# Changes to an antibody Fv against 3-hydroxyisobutyrate dehydrogenase

The starting design was an antibody Fv modelled against 3-hydroxyisobutyrate dehydrogenase from Coriobacteriia, of which this sequence may be one domain.

Target: MDKELFDYTAQKVDELLAASSSSEGTLKAAQTWKDAVAGGIDDEALDAQTKLLLDALDEHHTTIDEVIAFASGPARELFGEEAAGQLLVHQQERKAEGARYCDCAACTAAQELLARHGRPVL

Starting design: VH: QVELVQSGAEVKKPGESLKISCKGSGYTFAKYAIGWVRQAPGKGLEWMGEILPSNGRAEYSPSFQGQVTISADKSISTAYLQWSSLKASDTAMYYCARRGLGTKAFDYWGQGTLVTVSS VL: DIALTQPASVSGSPGQSITISCTGTSSAIRDLDRVSWYQQHPGKAPKLMIYEVSKRFSGVSNRFSGSKSGNTASLTISGLQAEDEADYYCSSVISIVDFLVFGGGTKLTVL

Structure prediction before any mutation:
């Protein structure tokens, strides 16, 4: 892995660890990658750890439909009708424009990292 | 030592603008999210939103979306909370707090900025 | 907020143990796997006590412990002391979005 791709990957791992919306699977994979790099690994081990990270990100997506369901249901109880309605309209507009995934911090970082590594983003 | 130092107390009138600050030191400022938490007099804690200074991405509680702007200037290790038009109901203590990496907890807190909005 | 329900107040005598509960009331708050607890004395900023359900933050006395069962997290304070008198808040996140929520807070009185 060249230095530029490594630095990008490390930055996205830090973003995944900073994001409140990261799933337990995502947090575990990101932390494992970071710990392995900090402990010193060779290029072959780095490639293997990075594959495990990317595989975990492929498995832990929040879809736009899950966000829409949240906005049309639980968000109304949590934040009230007006705030939940604004969230719902925003996500419905994103879906109409072709978005497939949540635009939360965790999903954004995961999709960017997957794309940078040439993986299909679902 | 990790430290978050906030700007001083503010006394404002309804309709005025305000920008308060939170300066971090003792750590890599850009790497950690900074959250803003409101506490109205005699009330509990409310998460308003947060920013990750490394990429400038802000997230807002739906309760505060469109009410405030959260920003950061990583070159001076400072996060900001800003109102374009204050209301009397904005009277509260405002805390900044740092989110720990790999946790969903605020590990270090600023001292608070009291904002009083009265006519 | 109503998303995390705490008792409004609890009390105990010096030396006793007390427990403060924090119950998730919305399906959007998952199994409380990353609950944290904050102590706030009057006029002071909150202080992190417990994170990730049961981990003590640096410098926090082992008299403070955390646990969960089902959709309820608990903070237990053993050997209660006068300085433990404070407000206590739990917090968790909404896993679908980047929203953090606090419980309504519990006032602990040491009698």
């Amino acid at each position: 892995m060249d230095k530029e791709l490594f630095d990008y990957t490390a930055q996205k791992v830090d973003e995944l660890l900073a994001a409140s919306s990261s799933s337990e699977g995502t947090l575990k994979a990101a932390q494992t990658w970071k710990d392995a790099v900090a402990g010193g690994i060779d290029d072959e081990a780095l490639d293997a750890q990075t594959k495990l990270l990317l595989d975990a990100l492929d498995e832990h997506h929040t879809t736009i439909d899950e966000v829409i369901a949240f906005a049309s249901g639980p968000a109304r109880e949590l934040f009230g009708e007006e705030a939940a309605g604004q969230l719902l309209v925003h996500q419905q507009e994103r879906k109409a424009e072709g978005a497939r995934y949540c635009d939360c911090a965790a999903c954004t970082a995961a999709q960017e990292l997957l794309a940078r590594h040439g993986r299909p983003v679902l | 030592q990790v430290e978050l130092v906030q700007s001083g107390a503010e006394v404002k009138k309804p309709g005025e603008s305000l920008k308060i600050s939170c300066k971090g030191s003792g750590y890599t400022f850009a790497k950690y999210a900074i959250g803003w938490v409101r506490q109205a007099p005699g009330k509990g804690l409310e998460w308003m939103g947060e920013i990750l200074p490394s990429n400038g991405r802000a997230e807002y509680s739906p309760s505060f979306q469109g009410q405030v702007t959260i920003s950061a200037d990583k070159s001076i290790s400072t996060a900001y909370l800003q109102w374009s038009s204050l209301k009397a109901s904005d009277t509260a203590m405002y805390y900044c707090a740092r989110r720990g990496l790999g946790t969903k907890a605020f590990d270090y807190w600023g001292q608070g900025t009291l904002v009083t909005v009265s006519s | 907020d109503i998303a995390l329900t705490q008792p409004a107040s609890v009390s105990g005598s010096p030396g006793q143990s007390i427990t403060i509960s924090c119950t998730g009331t919305s399906s959007a708050i998952r199994d409380l796997d990353r609950v944290s607890w904050y102590q706030q004395h009057p006029g002071k900023a909150p202080k992190l006590m417990i994170y990730e359900v049961s981990k003590r933050f640096s410098g926090v006395s082992n008299r403070f412990s955390g646990s969960k069962s089902g959709n309820t997290a608990s903070l237990t304070i053993s050997g209660l002391q006068a300085e433990d008198e404070a407000d206590y808040y739990c917090s968790s996140v909404i896993s679908i979005v980047d929203f953090l929520v606090f419980g309504g807070g519990t006032k602990l009185t040491v009698l």

Antibody residues are marked HC (heavy chain) or LC (light chain), and unmarked residues belong to the target. Numbering runs sequentially along each chain. However plausible, all structures and binding effects here were computed rather than measured.

The heavy chain lay against the target helix bearing Glu15 and Ala18 and reached the adjoining serine loop, Ser20 to Ser22, where LC Asp98 also made hydrogen bonds. Nonpolar side chains of CDR-L3 covered a hydrophobic patch formed by Val67, Phe70, Leu78 and Phe79, while LC Arg34 paired with Glu24. This Fv was the first working design, and each variant was compared with the working design from which it was made.

## HC K31S + G102V

The first variant, HC K31S + G102V, was predicted to be neutral and was not kept. Serine removed a positive charge near target Lys34, while valine in CDR-H3 lost the glycine's backbone hydrogen bond to Leu17. The effects may have cancelled, or both may have been small.

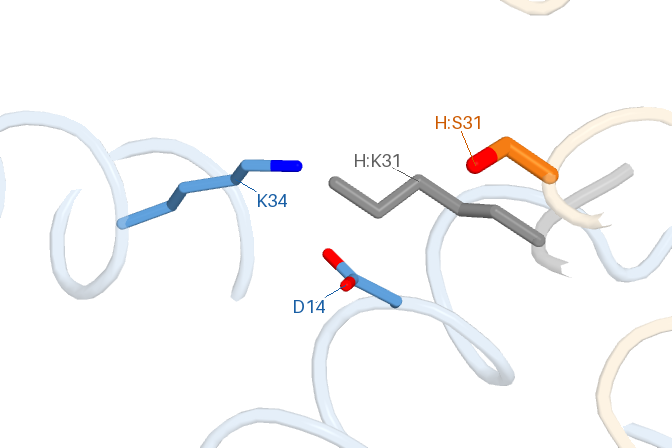
HC K31S is shown near target Asp14 and Lys34, with the old side chain gray, the new one orange and target residues blue. Only one of the repeated predictions is pictured each time, with dashes for its possible hydrogen bonds; some don't hold up in repeat predictions, and the text doesn't count them.

## HC R57A + LC R34V

Combining HC R57A + LC R34V was predicted to impair binding, so the working design stood. HC Arg57 had hydrogen-bonded to the Asp103 backbone and rested on Ala105, and LC Arg34 had formed a salt bridge with Glu24. Neither short replacement held a steady contact, and the cost could not be divided between them.

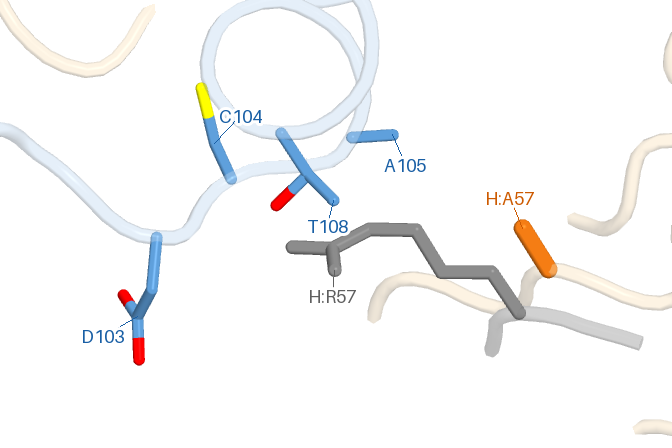
HC R57A is shown with target Asp103, Cys104, Ala105 and Thr108.

## LC V93Y

LC V93Y was predicted to be tolerated without benefit and was set aside. Valine at this CDR-L3 position only grazed Ser20. Tyrosine extended toward Ser22 and Glu24 as well, but its contacts remained marginal.

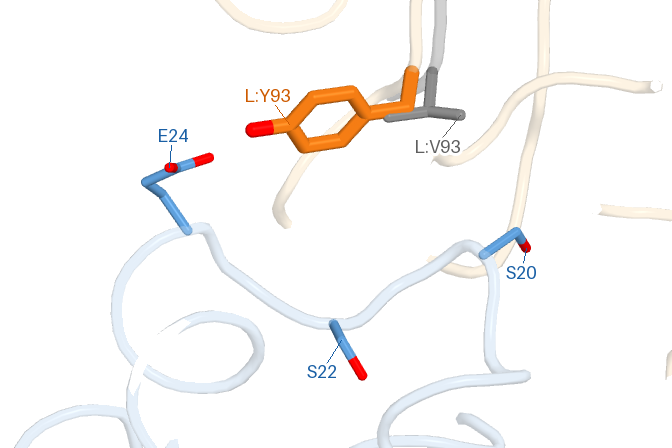
LC V93Y is shown beside target Ser20, Ser22 and Glu24.

## LC V93Y + V97F

The variant LC V93Y + V97F scored level with the working design and did not replace it. The tyrosine now leaned on Ser20, and LC Phe97 met Val67, Cys102 and Cys104 in place of Phe70. With LC Ile94 also leaving Phe79, the added bulk seemed merely to redistribute packing.

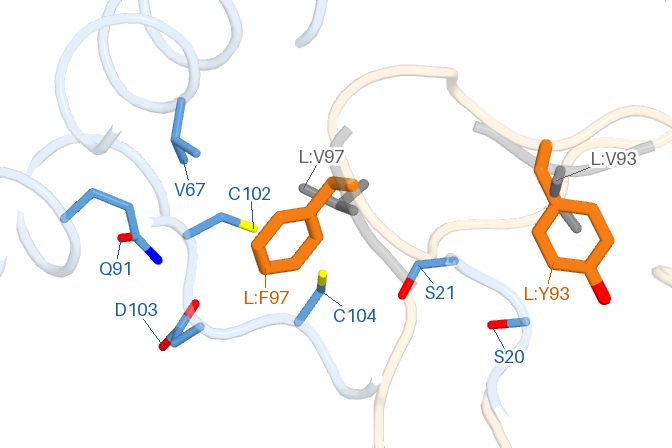
LC V93Y + V97F is shown with target residues including Ser20, Val67, Cys102 and Cys104.

## LC I96D + F99H

LC I96D + F99H was predicted to be deleterious and was dropped. Aspartate retained the isoleucine's contact with Phe70 but lost Glu66 and Val67, while histidine retained Phe79 but lost Phe70. Polar groups are costly to bury against nonpolar surfaces, which probably counted against this pair.

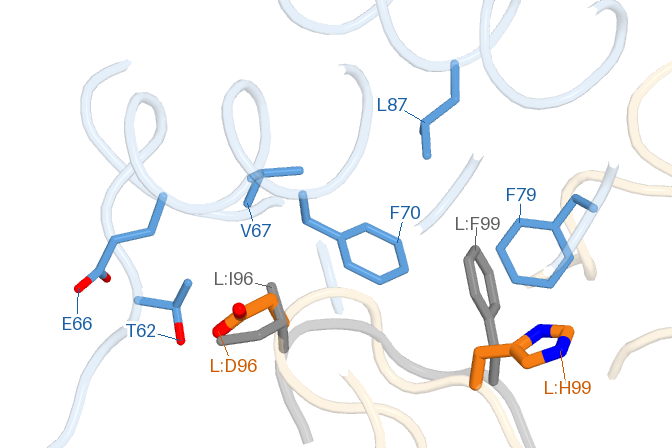
LC I96D + F99H is shown with target residues including Glu66, Val67, Phe70 and Phe79.

## HC G102V

On its own, HC G102V was predicted to be neutral, and glycine stayed. The backbone bond to Leu17 disappeared, and HC Lys104 traded the serine loop for Leu27. Other new contacts, including HC Glu59 with the Ala105 backbone, may have compensated.

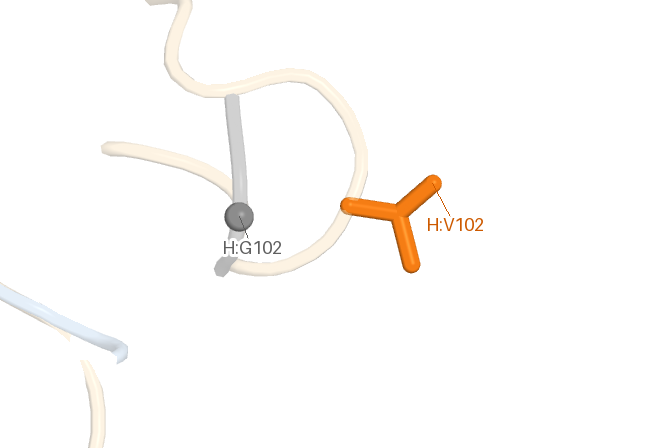
HC G102V is shown with the old binder laid onto the new pose and no target residue near enough to draw.

## HC N55G + LC D98T

The variant HC N55G + LC D98T was predicted to bind more weakly and was discarded. Glycine in CDR-H2 gave up the asparagine's hydrogen bond and packing with Glu15. Threonine stayed on the serine loop but lacked the aspartate's hydrogen bonds to Ser21 and Ala105. Either loss could have contributed.

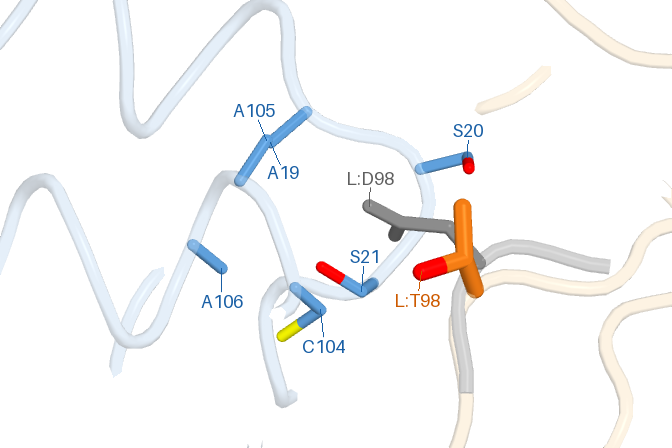
LC D98T is shown with target residues including Ser20, Ser21, Cys104 and Ala105.

## HC L52I + N55E

HC L52I + N55E scored below the working design, which was retained. Isoleucine touched Ala18 and Ala19, whereas leucine had covered Glu15 and Ala18. The new glutamate put a negative charge beside Glu15 where a hydrogen bond had been, making repulsion a likely, though not isolated, cause.

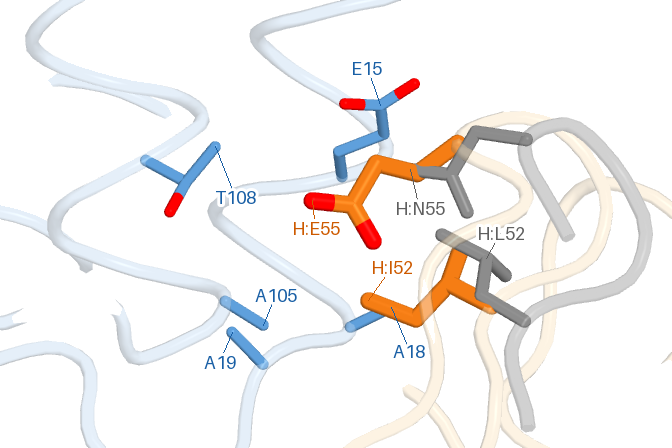
HC L52I + N55E is shown with target residues including Glu15, Ala18 and Ala19.

## LC I96F + D98E

Together, LC I96F + D98E were predicted to be tolerated, with no gain to carry forward. Phenylalanine contacted Glu66 but not Val67 or Phe70, and glutamate lay against Ser21 without the aspartate's hydrogen bonds. HC Glu59 gained a bond to the Ala105 backbone, but the contacts did not fully explain why the losses cost so little.

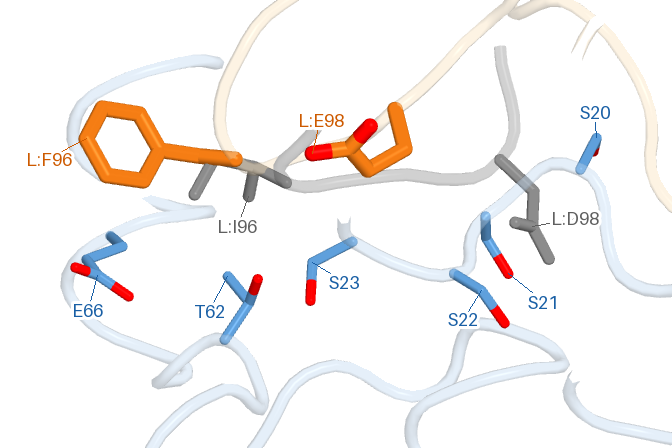
LC I96F + D98E is shown near target Ser20 to Ser23, Thr62 and Glu66, with the old binder laid onto the new pose.

## HC G102D + LC F99L

HC G102D + LC F99L was predicted to leave binding about the same and was not adopted. Replacing the glycine again removed its bond to Leu17, although HC Lys104 now bonded to that backbone. Leucine preserved the contacts with Phe70 and Phe79, suggesting that a nonpolar side chain could serve here without a ring.

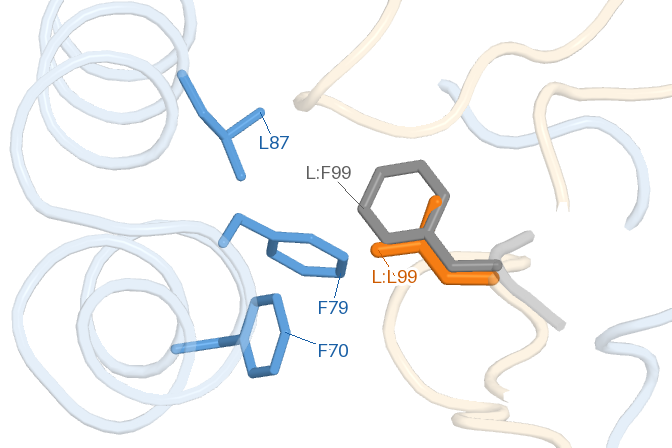
LC F99L is shown with target Phe70, Phe79 and Leu87.

## HC E50R + L52W

The pair HC E50R + L52W was predicted to be severely damaging and was rejected. Arginine lost the glutamate's faint contact with Ser20, and tryptophan kept Ala18 but exchanged Glu15 for Ala105. CDR-H3 also lost hydrogen bonds to Leu17 and Ser20, so the two large side chains may have disturbed how the heavy chain sat.

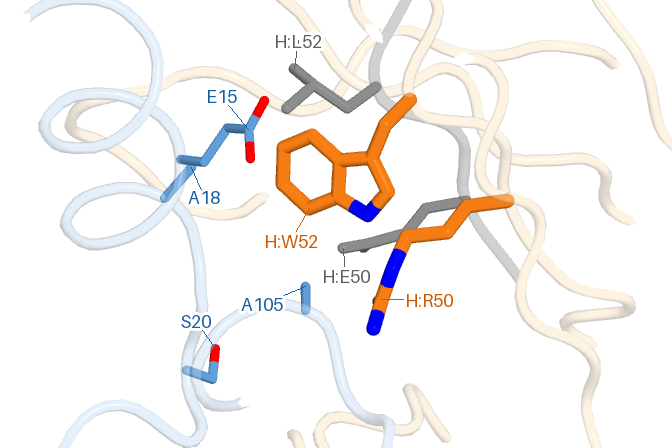
HC E50R + L52W is shown with target Glu15, Ala18, Ser20 and Ala105.

## LC R34Y

The single change LC R34Y was predicted to improve binding and entered the working design. The salt bridge from CDR-L1 to Glu24 vanished, and tyrosine only brushed Glu24 and Leu27. Elsewhere, HC Arg57 gained a hydrogen bond to Thr108 and LC Ser26 met Leu78. The local contacts did not explain the benefit, which may have been indirect.

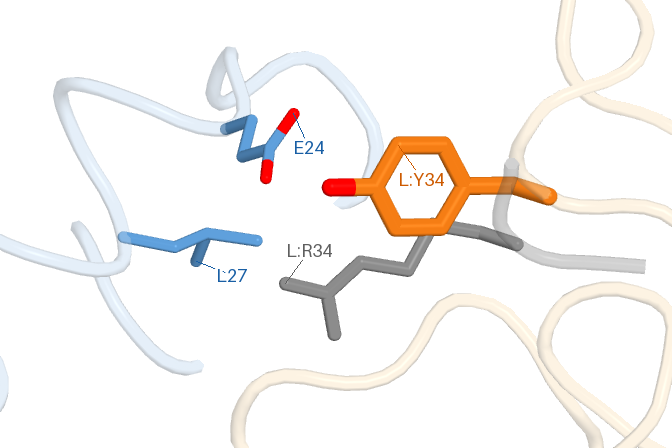
LC R34Y is shown beside target Glu24 and Leu27.

## HC K104I + LC D98E

HC K104I + LC D98E scored below the new working design and was dropped. Isoleucine could not replace the lysine's hydrogen bonds to the Ser20 and Ser22 backbones. Glutamate bonded to Ser22 but lost the aspartate's bonds. Because LC D98E had been tolerated in another pairing, the lysine change was the likelier cause, though it was never tested alone.

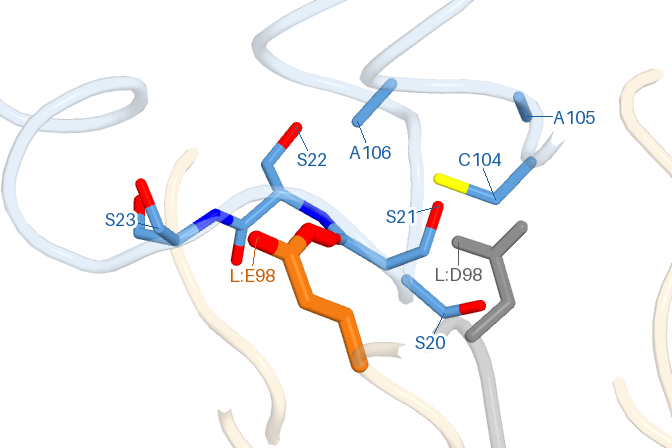
LC D98E is shown with target Ser20 to Ser23 and Cys104 to Ala106.

## HC A33S + LC D98G

HC A33S + LC D98G was predicted to be beneficial, and both changes were carried forward. Serine in CDR-H1 turned a glancing contact with Ala18 into a hydrogen bond to its backbone. Glycine kept the main-chain bond to Ser20 and shed the aspartate's other contacts. Removing a confined charge may have helped, as may new bonds from LC Arg30 to Glu66 and LC Ile96 to Thr62.

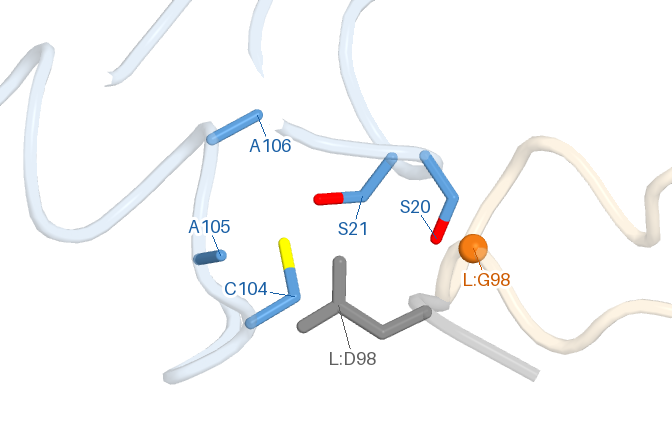
LC D98G is shown with target Ser20, Ser21 and Cys104 to Ala106.

## HC E50H + LC V97L

The variant HC E50H + LC V97L was predicted to bind more tightly and became the working design. Histidine, like glutamate, only skimmed Ser20, whereas leucine kept Val67 and Phe70 and added Leu87. Fuller hydrophobic packing was a plausible explanation, although neither change was isolated. The gain came despite losing the recently formed bonds from HC Ser33, LC Arg30 and LC Ile96.

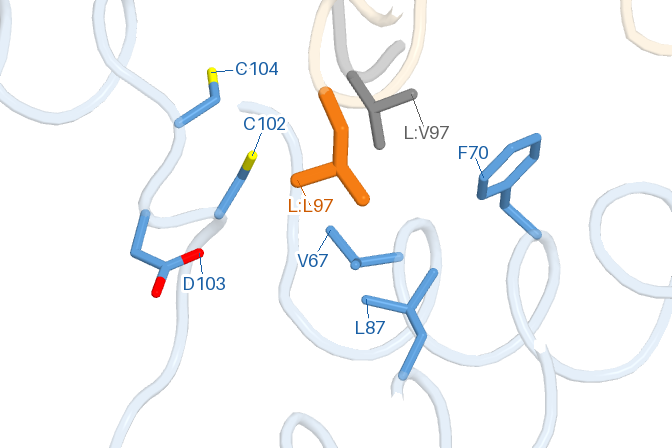
LC V97L is shown with target residues including Val67, Phe70 and Leu87.

## The resulting design and what the target favors

The best design carried HC A33S + E50H and LC R34Y + V97L + D98G. It scored far above the start, and its interface was predicted with confidence.

Final design: VH: QVELVQSGAEVKKPGESLKISCKGSGYTFAKYSIGWVRQAPGKGLEWMGHILPSNGRAEYSPSFQGQVTISADKSISTAYLQWSSLKASDTAMYYCARRGLGTKAFDYWGQGTLVTVSS VL: DIALTQPASVSGSPGQSITISCTGTSSAIRDLDYVSWYQQHPGKAPKLMIYEVSKRFSGVSNRFSGSKSGNTASLTISGLQAEDEADYYCSSVISILGFLVFGGGTKLTVL

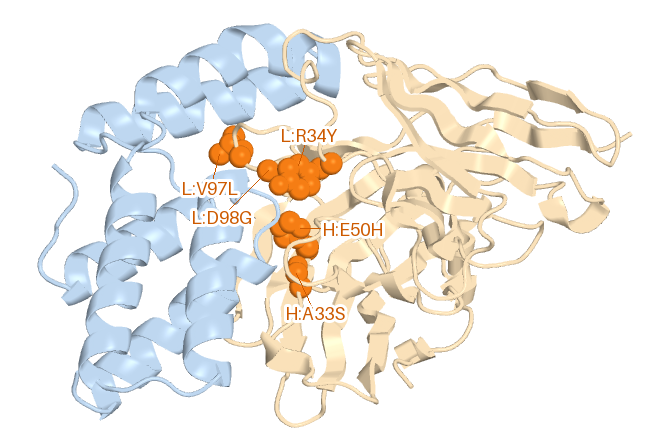
The final complex is shown with the target pale blue, the binder pale orange and side chains that differ from the start as orange spheres.

The predictions favored nonpolar side chains over the target patch around Phe70 and Phe79, supplied by LC Ile94, LC Ile96, LC Leu97 and LC Phe99. Elsewhere they favored hydrogen bond donors: neutral HC Asn55 at Glu15, and the long side chains of HC Arg57 and HC Lys104 at the backbones of Asp103 and the serine loop. They also favored tyrosine over a salt-bridging arginine at LC 34 and, as a pair, small residues at HC 33 and LC 98.

The predictions disfavored polar replacements at LC 96 and 99 together, an acid facing Glu15, and combined bulk at HC 50 and 52, where histidine and leucine were accommodated. Except for LC R34Y, these preferences rested on paired changes, so each position's share remained an inference.